Mutating a minibinder against a Brassica DCD domain-containing protein

Our target was a DCD domain-containing protein from Brassica, possibly a single domain of it: MDFSDGEQTNRASLVARYGNSSVEHHLPGYIFMCNGRTKPDCFRYRVFGIPRGGKGVVERIKPGMKLFLYDFEKRLLYGVYEATVGGKMDIEPDAFDKMYPAQVGFRIVENCYPLPESTFKSAIYENYKGGKFNQELAPHQIEECWDAEAAVRPTISDIIVREDQIFVH

Our starting minibinder was: MKRIIYLIASIKFYKNNDIYNEEFKESVKELREAVEEAKADGDTEALEAYKKQVKIAKSFLGL

Co-folded model of the target and the binder:
């Protein structure tokens, strides 16, 4: 996992994220969902996927839209990603044991430390209806989630444990 | 067991997005059949996975 050493500021971050392109910063975003069983395939195949009946959902996702991945078992939000292949069926037919053929291709824009739901819930508060949330993000919600993701840093303890597990001879 | 897990996640996705099309109905039917097969086969691991995943899905949906 890579962390940016650069500082994230409100306006400088927005310029760095979109440059002069006003089109991309007006696009909606989307939160895909996963668990420990489905998450490996997302990164093996570089696609996010949903069941066939969600074809209409993925077809609205266009290249350049910002994406996040929510692990609903751990309640952690991963990001930031960007759609590279717009939504269509069977971009990677073998992904997800063929169960999630409605797919979007993506790239990693910024590999942030995962964000707990308790923190990102305020960024998308308007999207909640009862215990579920609308997965489509307005542009300002993308920025709030992105800012929250970029602000999370691992502790010194987390870093030491990871180095200890590597063990170099 | 993977099929049960994917079917529950599919149903969660459909309910979260208010999608109640033929694919949703088929997913519910397939899940019920898979659970009945697990019961008939005495597949305790599949039934425990089903219960766990249902609890997680209900928590996400606020049920």
């Amino acid at each position: 996992m890579d962390f940016s050493d650069g500082e994230q500021t409100n306006r400088a971050s927005l310029v760095a994220r979109y440059g002069n392109s006003s089109v991309e910063h007006h696009l909606p975003g989307y939160i895909f969902m996963c668990n420990g069983r489905t998450k490996p395939d997302c990164f093996r195949y570089r696609v996010f996927g949903i069941p066939r009946g969600g074809k209409g959902v993925v077809e609205r996702i266009k290249p350049g839209m910002k994406l996040f991945l929510y692990d609903f078992e751990k309640r952690l939000l991963y990001g930031v990603y960007e759609a590279t292949v717009g939504g269509k069926m069977d971009i990677e037919p073998d992904a997800f044991d063929k169960m999630y053929p409605a797919q979007v291709g993506f790239r990693i824009v910024e590999n942030c430390y995962p964000l707990p739901e308790s923190t990102f819930k305020s960024a998308i508060y308007e999207n909640y209806k009862g215990g579920k949330f609308n997965q489509e993000l307005a542009p300002h919600q993308i920025e709030e989630c992105w800012d929250a993701e970029a602000a999370v840093r691992p502790t010194i303890s987390d870093i030491i444990v990871r180095e200890d597990q590597i063990f170099v001879h | 067991m993977k099929r049960i897990i994917y079917l529950i996640a599919s149903i969660k996705f459909y309910k979260n997005n208010d999608i109640y099309n033929e694919e949703f109905k088929e997913s519910v039917k397939e899940l019920r059949e898979a659970v009945e097969e697990a019961k008939a086969d005495g597949d305790t691991e599949a039934l425990e996975a089903y219960k766990k995943q249902v609890k997680i899905a209900k928590s996400f949906l606020g049920l």

The structures and binding effects you will hear about are all computed estimates, and none has been tested experimentally.

Round one was K15R/E23P/L61I. The binder's K15 hydrogen-bonded through its backbone to target K132, E23 lay against target R52 and G53, and L61 rested on K132. So here was the deal with this variant: it was predicted to bind far worse, and the parent sequence, our best design so far, stayed. No reliable binding pose emerged. Proline may have disturbed the second helix, but the mutations were not separated.

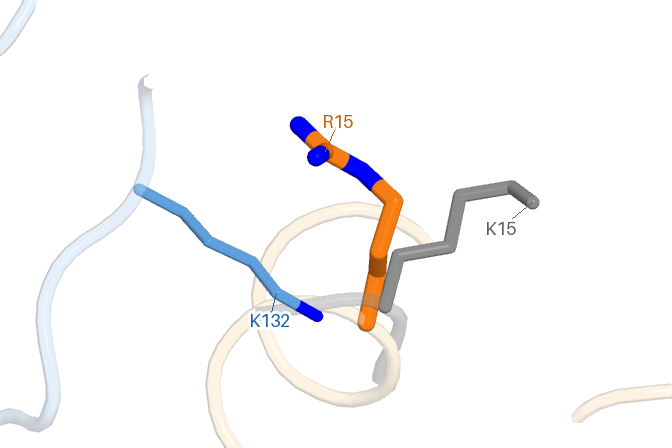
K15R laid onto the parent's pose near target K132, with the old side chain gray, the new one orange and target residues blue. Here and below, any dashes link polar atoms that lie close in one sampled model; the description keeps to bonds found in a majority of the models.

Round two was Q53E, in the third helix, where the glutamine hydrogen-bonded to target E73. We evaluated its predicted effect on binding, and the call was favorable, making this the parent sequence. The glutamate formed a salt bridge with target R37. That attraction apparently outweighed having the like charge of E73 nearby.

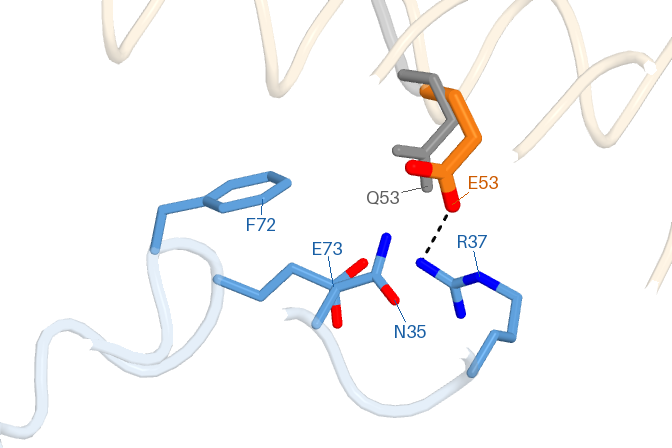
Q53E with target N35, R37, F72 and E73.

Round three was A9G, at a first-helix alanine that only grazed target Y100. The change hurt predicted binding badly and was discarded. The model found no convincing pose. So slight a contact hardly explains that; more likely, flexible glycine weakened the helix that presents many of the interface side chains.

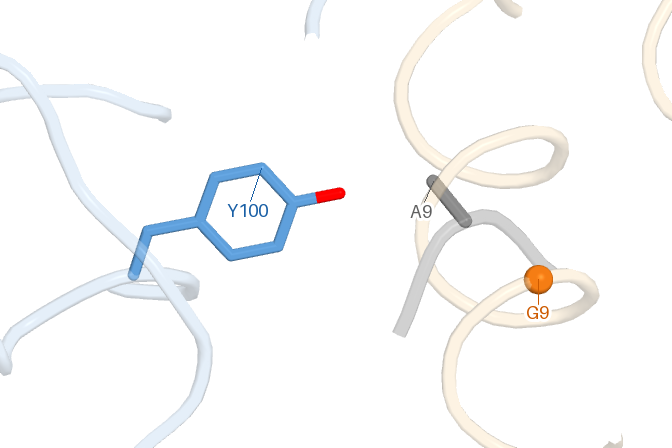
A9G laid onto the parent's pose beside target Y100.

Round four was S10A, next door, where serine sat against target P51. Introducing it left predicted affinity about unchanged, so we kept the parent sequence. Alanine made the same contact, which suggests that the hydroxyl added little.

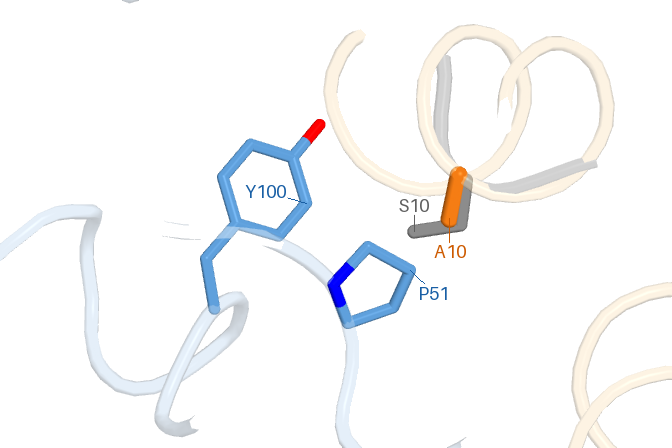
S10A with target P51 and Y100.

Round five was K12F/K15L/N21S. The binder's K12 leaned on target F72, K15 had its backbone bond to target K132, and the loop residue N21 hydrogen-bonded to the backbone of target G53. This variant was one to drop, with far weaker predicted binding. L15 preserved the backbone bond, but neither F12 nor S21 held a lasting contact. The rigid ring may have fitted poorly, though we could not assign the blame.

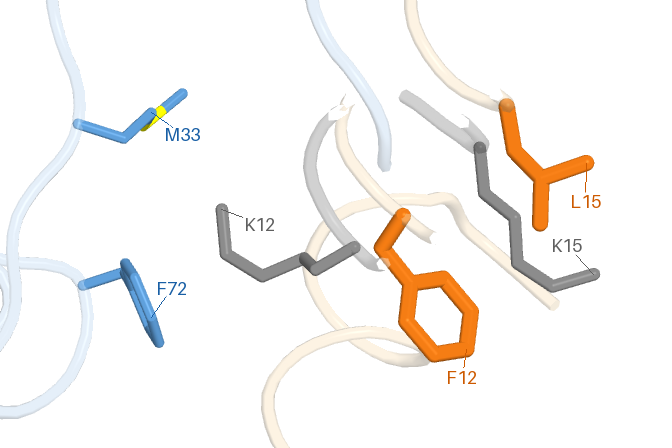
K12F and K15L with target M33 and F72.

Round six was R32K, at a second-helix position with no stable contact to the target. Here the story was that predicted binding stayed about the same, and so did the parent sequence. Lysine made no lasting contact either, as you might expect from a conservative swap away from the interface.

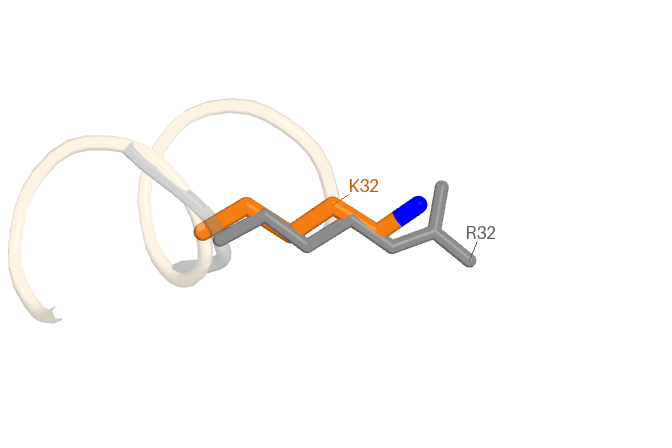
R32K, with no target residue close enough to draw.

Round seven took K15L alone, at the lysine whose backbone bonded to target K132. The computed verdict was unfavorable, though milder than in round five, and we passed on it. The bond survived, so the contacts do not explain the loss. Perhaps this position prefers a polar, charged side chain.

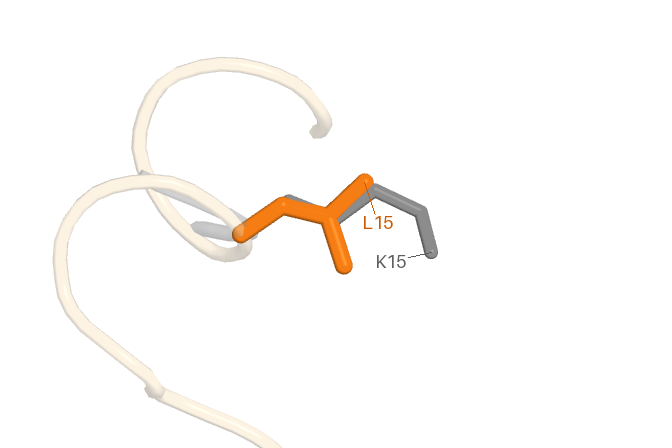
K15L, with no target residue close enough to draw.

Round eight was K12L, replacing the lysine that lay on target F72. The change helped predicted binding and joined Q53E in the parent sequence. Leucine reached both M33 and F72 of the target, and the binder's F60 also settled against F72, although N21 lost its bond to target G53. Leucine probably suited this greasy patch better than a charged lysine. Since phenylalanine had failed to engage it in round five, shape seemed to matter too.

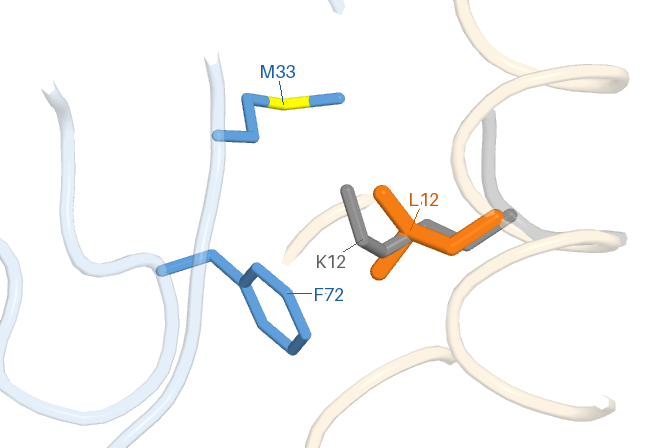
K12L with target M33 and F72.

Round nine was N16D/E23F/I56L. The binder's N16 touched target M33 and hydrogen-bonded to target Q135 and the F133 backbone. E23 lay on target R52 and G53, and I56 on target F72 and E73. Introducing these mutations sharply decreased predicted affinity, and we set them aside. There was no trustworthy pose to inspect. Aspartate lacks asparagine's hydrogen-bond donor, which is one plausible cause, but the other mutations could have contributed.

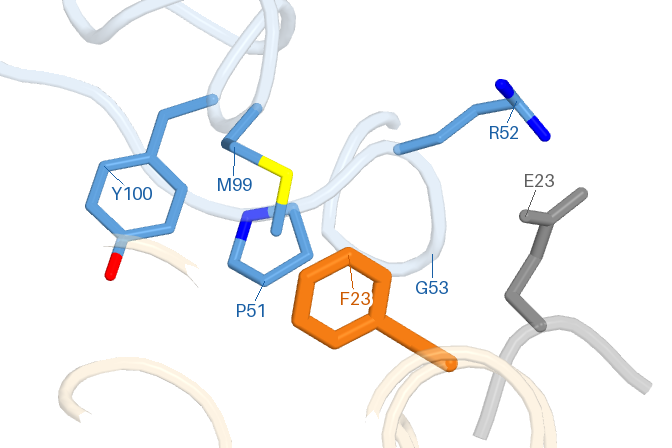
E23F with target P51, R52, G53, M99 and Y100.

Round ten was E53A, at the glutamate paired with target R37. This one was a drop, predicted to bind worse. Alanine made no stable contact, and the binder's F60 left target F72. Gains elsewhere, including binder Y6 bonding to target D97 and binder F13 touching target V57, did not compensate. Together with round two, this suggested that the salt bridge mattered.

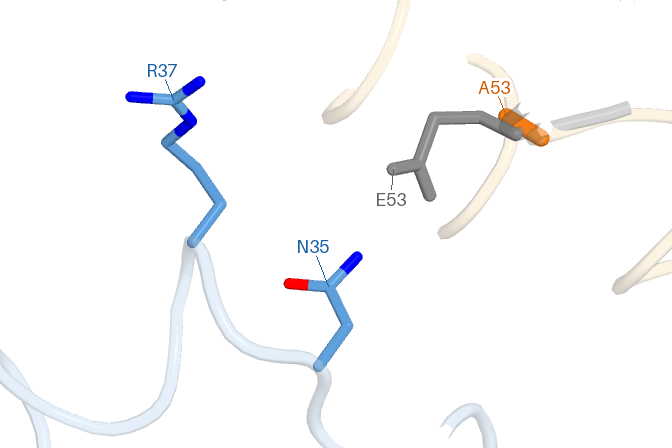
E53A with target N35 and R37.

Round eleven was L7Y/N16D/D18I. The binder's L7 rested on target M99, N16 bonded to target F133 and Q135, and D18, in the loop, formed a salt bridge with target K132. The deal this time was far poorer predicted binding, so the parent sequence stood. No dependable pose was found. Isoleucine cannot make that salt bridge, and N16 had lost its donor again, so weakened polar anchoring was a reasonable guess.

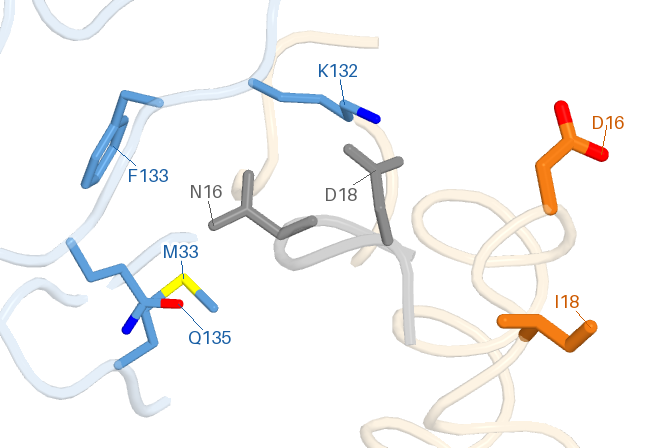
N16D and D18I laid onto the parent's pose with target M33, K132, F133 and Q135.

Round twelve was S59D, where a third-helix serine hydrogen-bonded to target R75. We evaluated it, the predicted effect was neutral, and it was not adopted here. You might expect aspartate to pair with arginine, but the model showed only a backbone hydrogen bond to R75, which may be why nothing was gained.

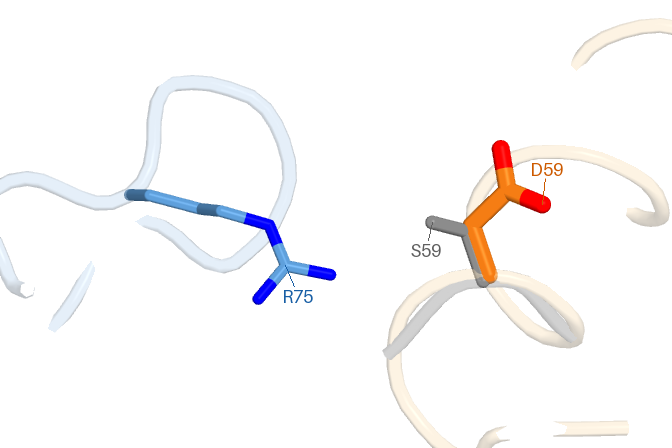
S59D with target R75.

Round thirteen was F13L, at a first-helix ring nestled against target I50, P51 and G54. The change hurt predicted binding severely and was rejected. Leucine kept I50 and P51 but no longer reached G54, while the binder's A9 met target F72 and N21 regained its bond to target G53. The smaller side chain probably left this hollow underfilled.

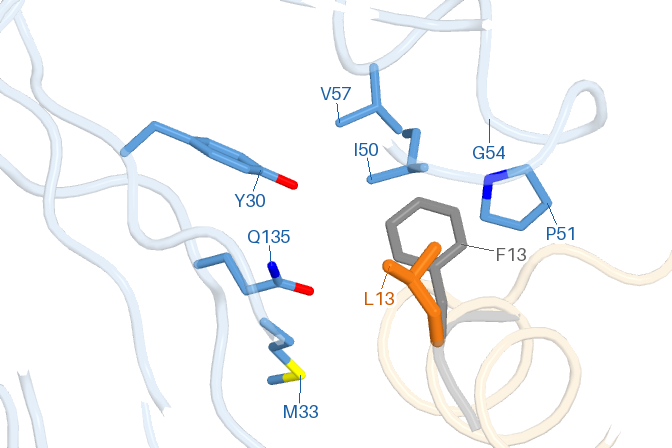
F13L with target Y30, M33, I50, P51, G54, V57 and Q135.

Round fourteen was L7H/N16S/L61E. The binder's L7 lay on target M99, N16 bonded to target F133 and Q135, and L61 lay on target K132. Introducing the trio greatly lowered predicted affinity, leaving the parent sequence in place. The model could not settle on a pose. Both leucines had turned polar and serine is shorter than asparagine, so any of these might have been responsible.

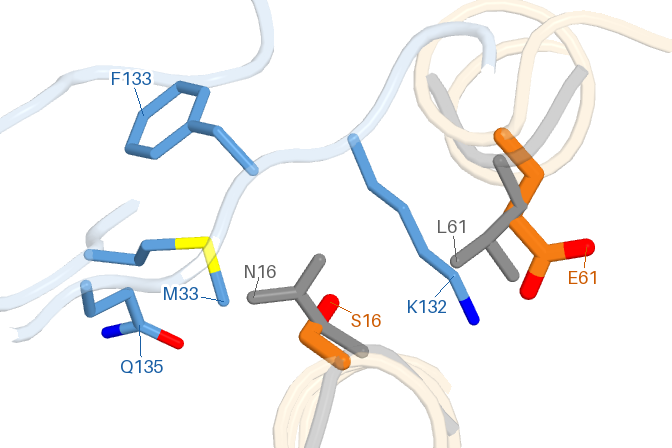
N16S and L61E with target M33, K132, F133 and Q135.

Round fifteen was L61D alone, at the leucine resting on target K132. This variant was a drop, with much weaker predicted binding. Aspartate merely brushed target G131 and K132 and formed no salt bridge. Remember that lysine has a long hydrocarbon stem: the leucine was probably using that surface, which an opposite charge could not replace.

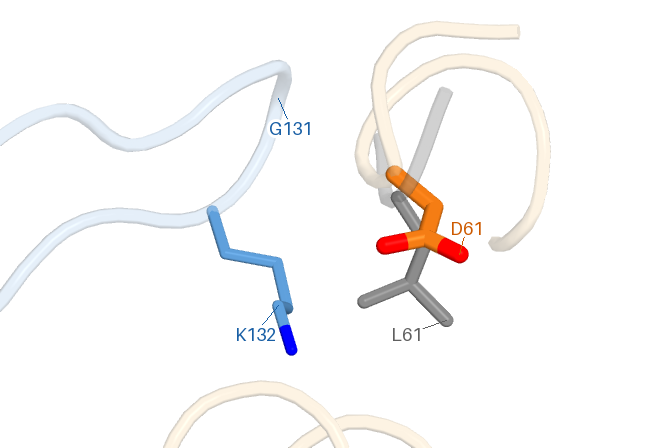
L61D with target G131 and K132.

Round sixteen was R3K/A9N/F13W, all in the first helix. R3 lay against target M99, A9 grazed target F72 and Y100, and F13 sat on target I50, P51 and G54. So here was the deal: predicted binding was about the same, and the parent sequence stayed. K3 lost its contact, while N9 leaned on F72. W13 kept the old contacts, added target G53 and V57, and hydrogen-bonded to target Y30. There seemed to be room for a larger ring, though gains and losses may have cancelled.

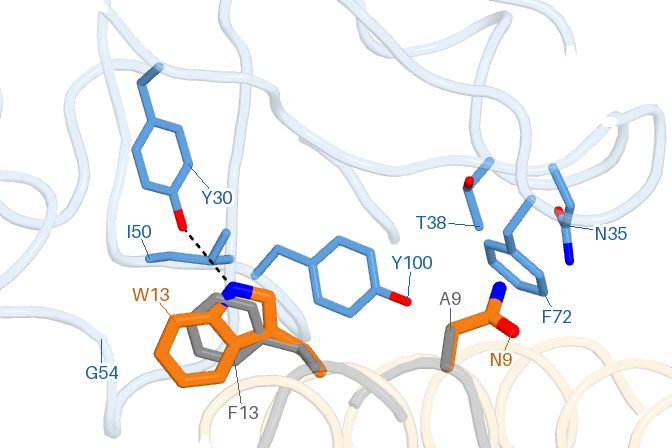
F13W and A9N with target Y30, N35, T38, I50, G54, F72 and Y100.

Round seventeen was N16E/D18E/E53L. The binder's N16 bonded to target F133 and Q135, while D18 and E53 paired with target K132 and R37, respectively. The call on predicted binding was strongly unfavorable, and nothing was carried forward. No credible pose appeared. Leucine could not pair with R37 and glutamate could not donate as N16 had, so several losses may have compounded.

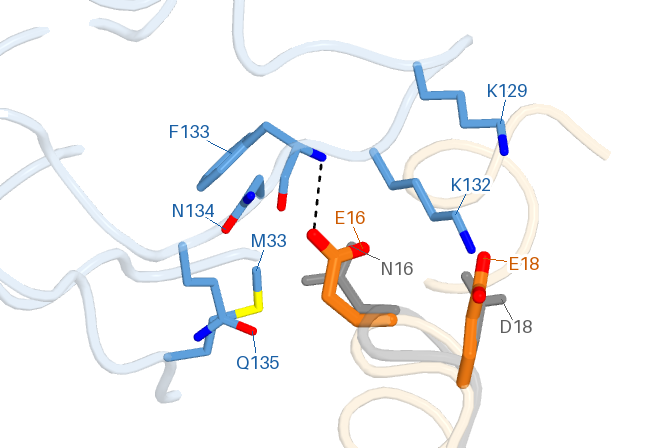
N16E and D18E with target M33, K129, K132, F133, N134 and Q135.

Round eighteen was S10A/E36D/S59D. The binder's S10 touched target P51, E36 in the second helix had no stable contact, and S59 hydrogen-bonded to target R75. The combination helped predicted binding and became the parent sequence. A10 stayed on P51, D36 remained out of contact, D59 bonded to R75 through its backbone, and the binder's A9 now rested on target F72. These contacts explain little of the gain. S10A and S59D had each been neutral alone, and E36D was never isolated, so no single mutation earned the credit.

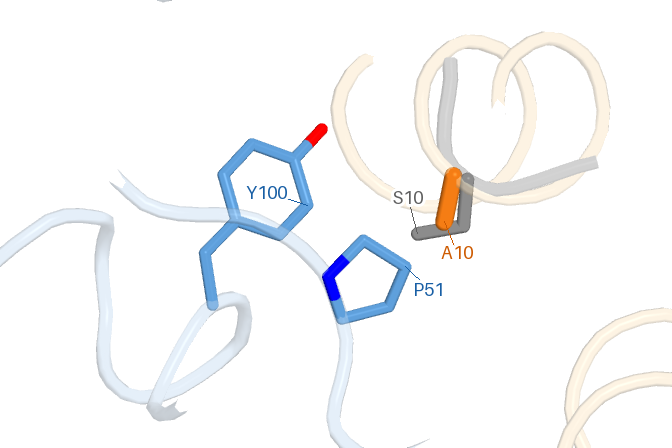
S10A with target P51 and Y100.

That left S10A/K12L/E36D/Q53E/S59D as our best design, with a confidently modelled interface and far better predicted binding than the start: MKRIIYLIAAILFYKNNDIYNEEFKESVKELREAVDEAKADGDTEALEAYKKEVKIAKDFLGL

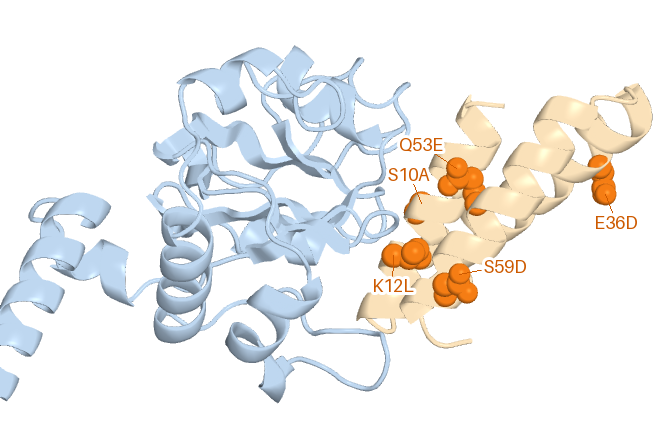
The final complex, with the target pale blue, the binder pale orange and side chains that differ from the start as orange spheres.

So what does this target want? The predictions favor a hydrophobic center on the binder's first helix, with leucine at 12 against target M33 and F72, and an aromatic ring at 13 against target I50, P51 and G54. On the third helix, they favor glutamate at 53 for target R37 and leucine at 61 along target K132. Position 10 accepted either small residue tried. Binder Y6, Y14 and F60 also carried the modelled interface, although they were never mutated.

Around that center, the predictions favor keeping K15, along with N16 for target F133 and Q135 and D18 for target K132. The case for N16 and D18 is softer, because they only ever changed in company. What they discourage is glycine at 9, leucine at 13 or 15, removing the charge at 53, and trading the leucine at 61 for an acid just because a target lysine is nearby.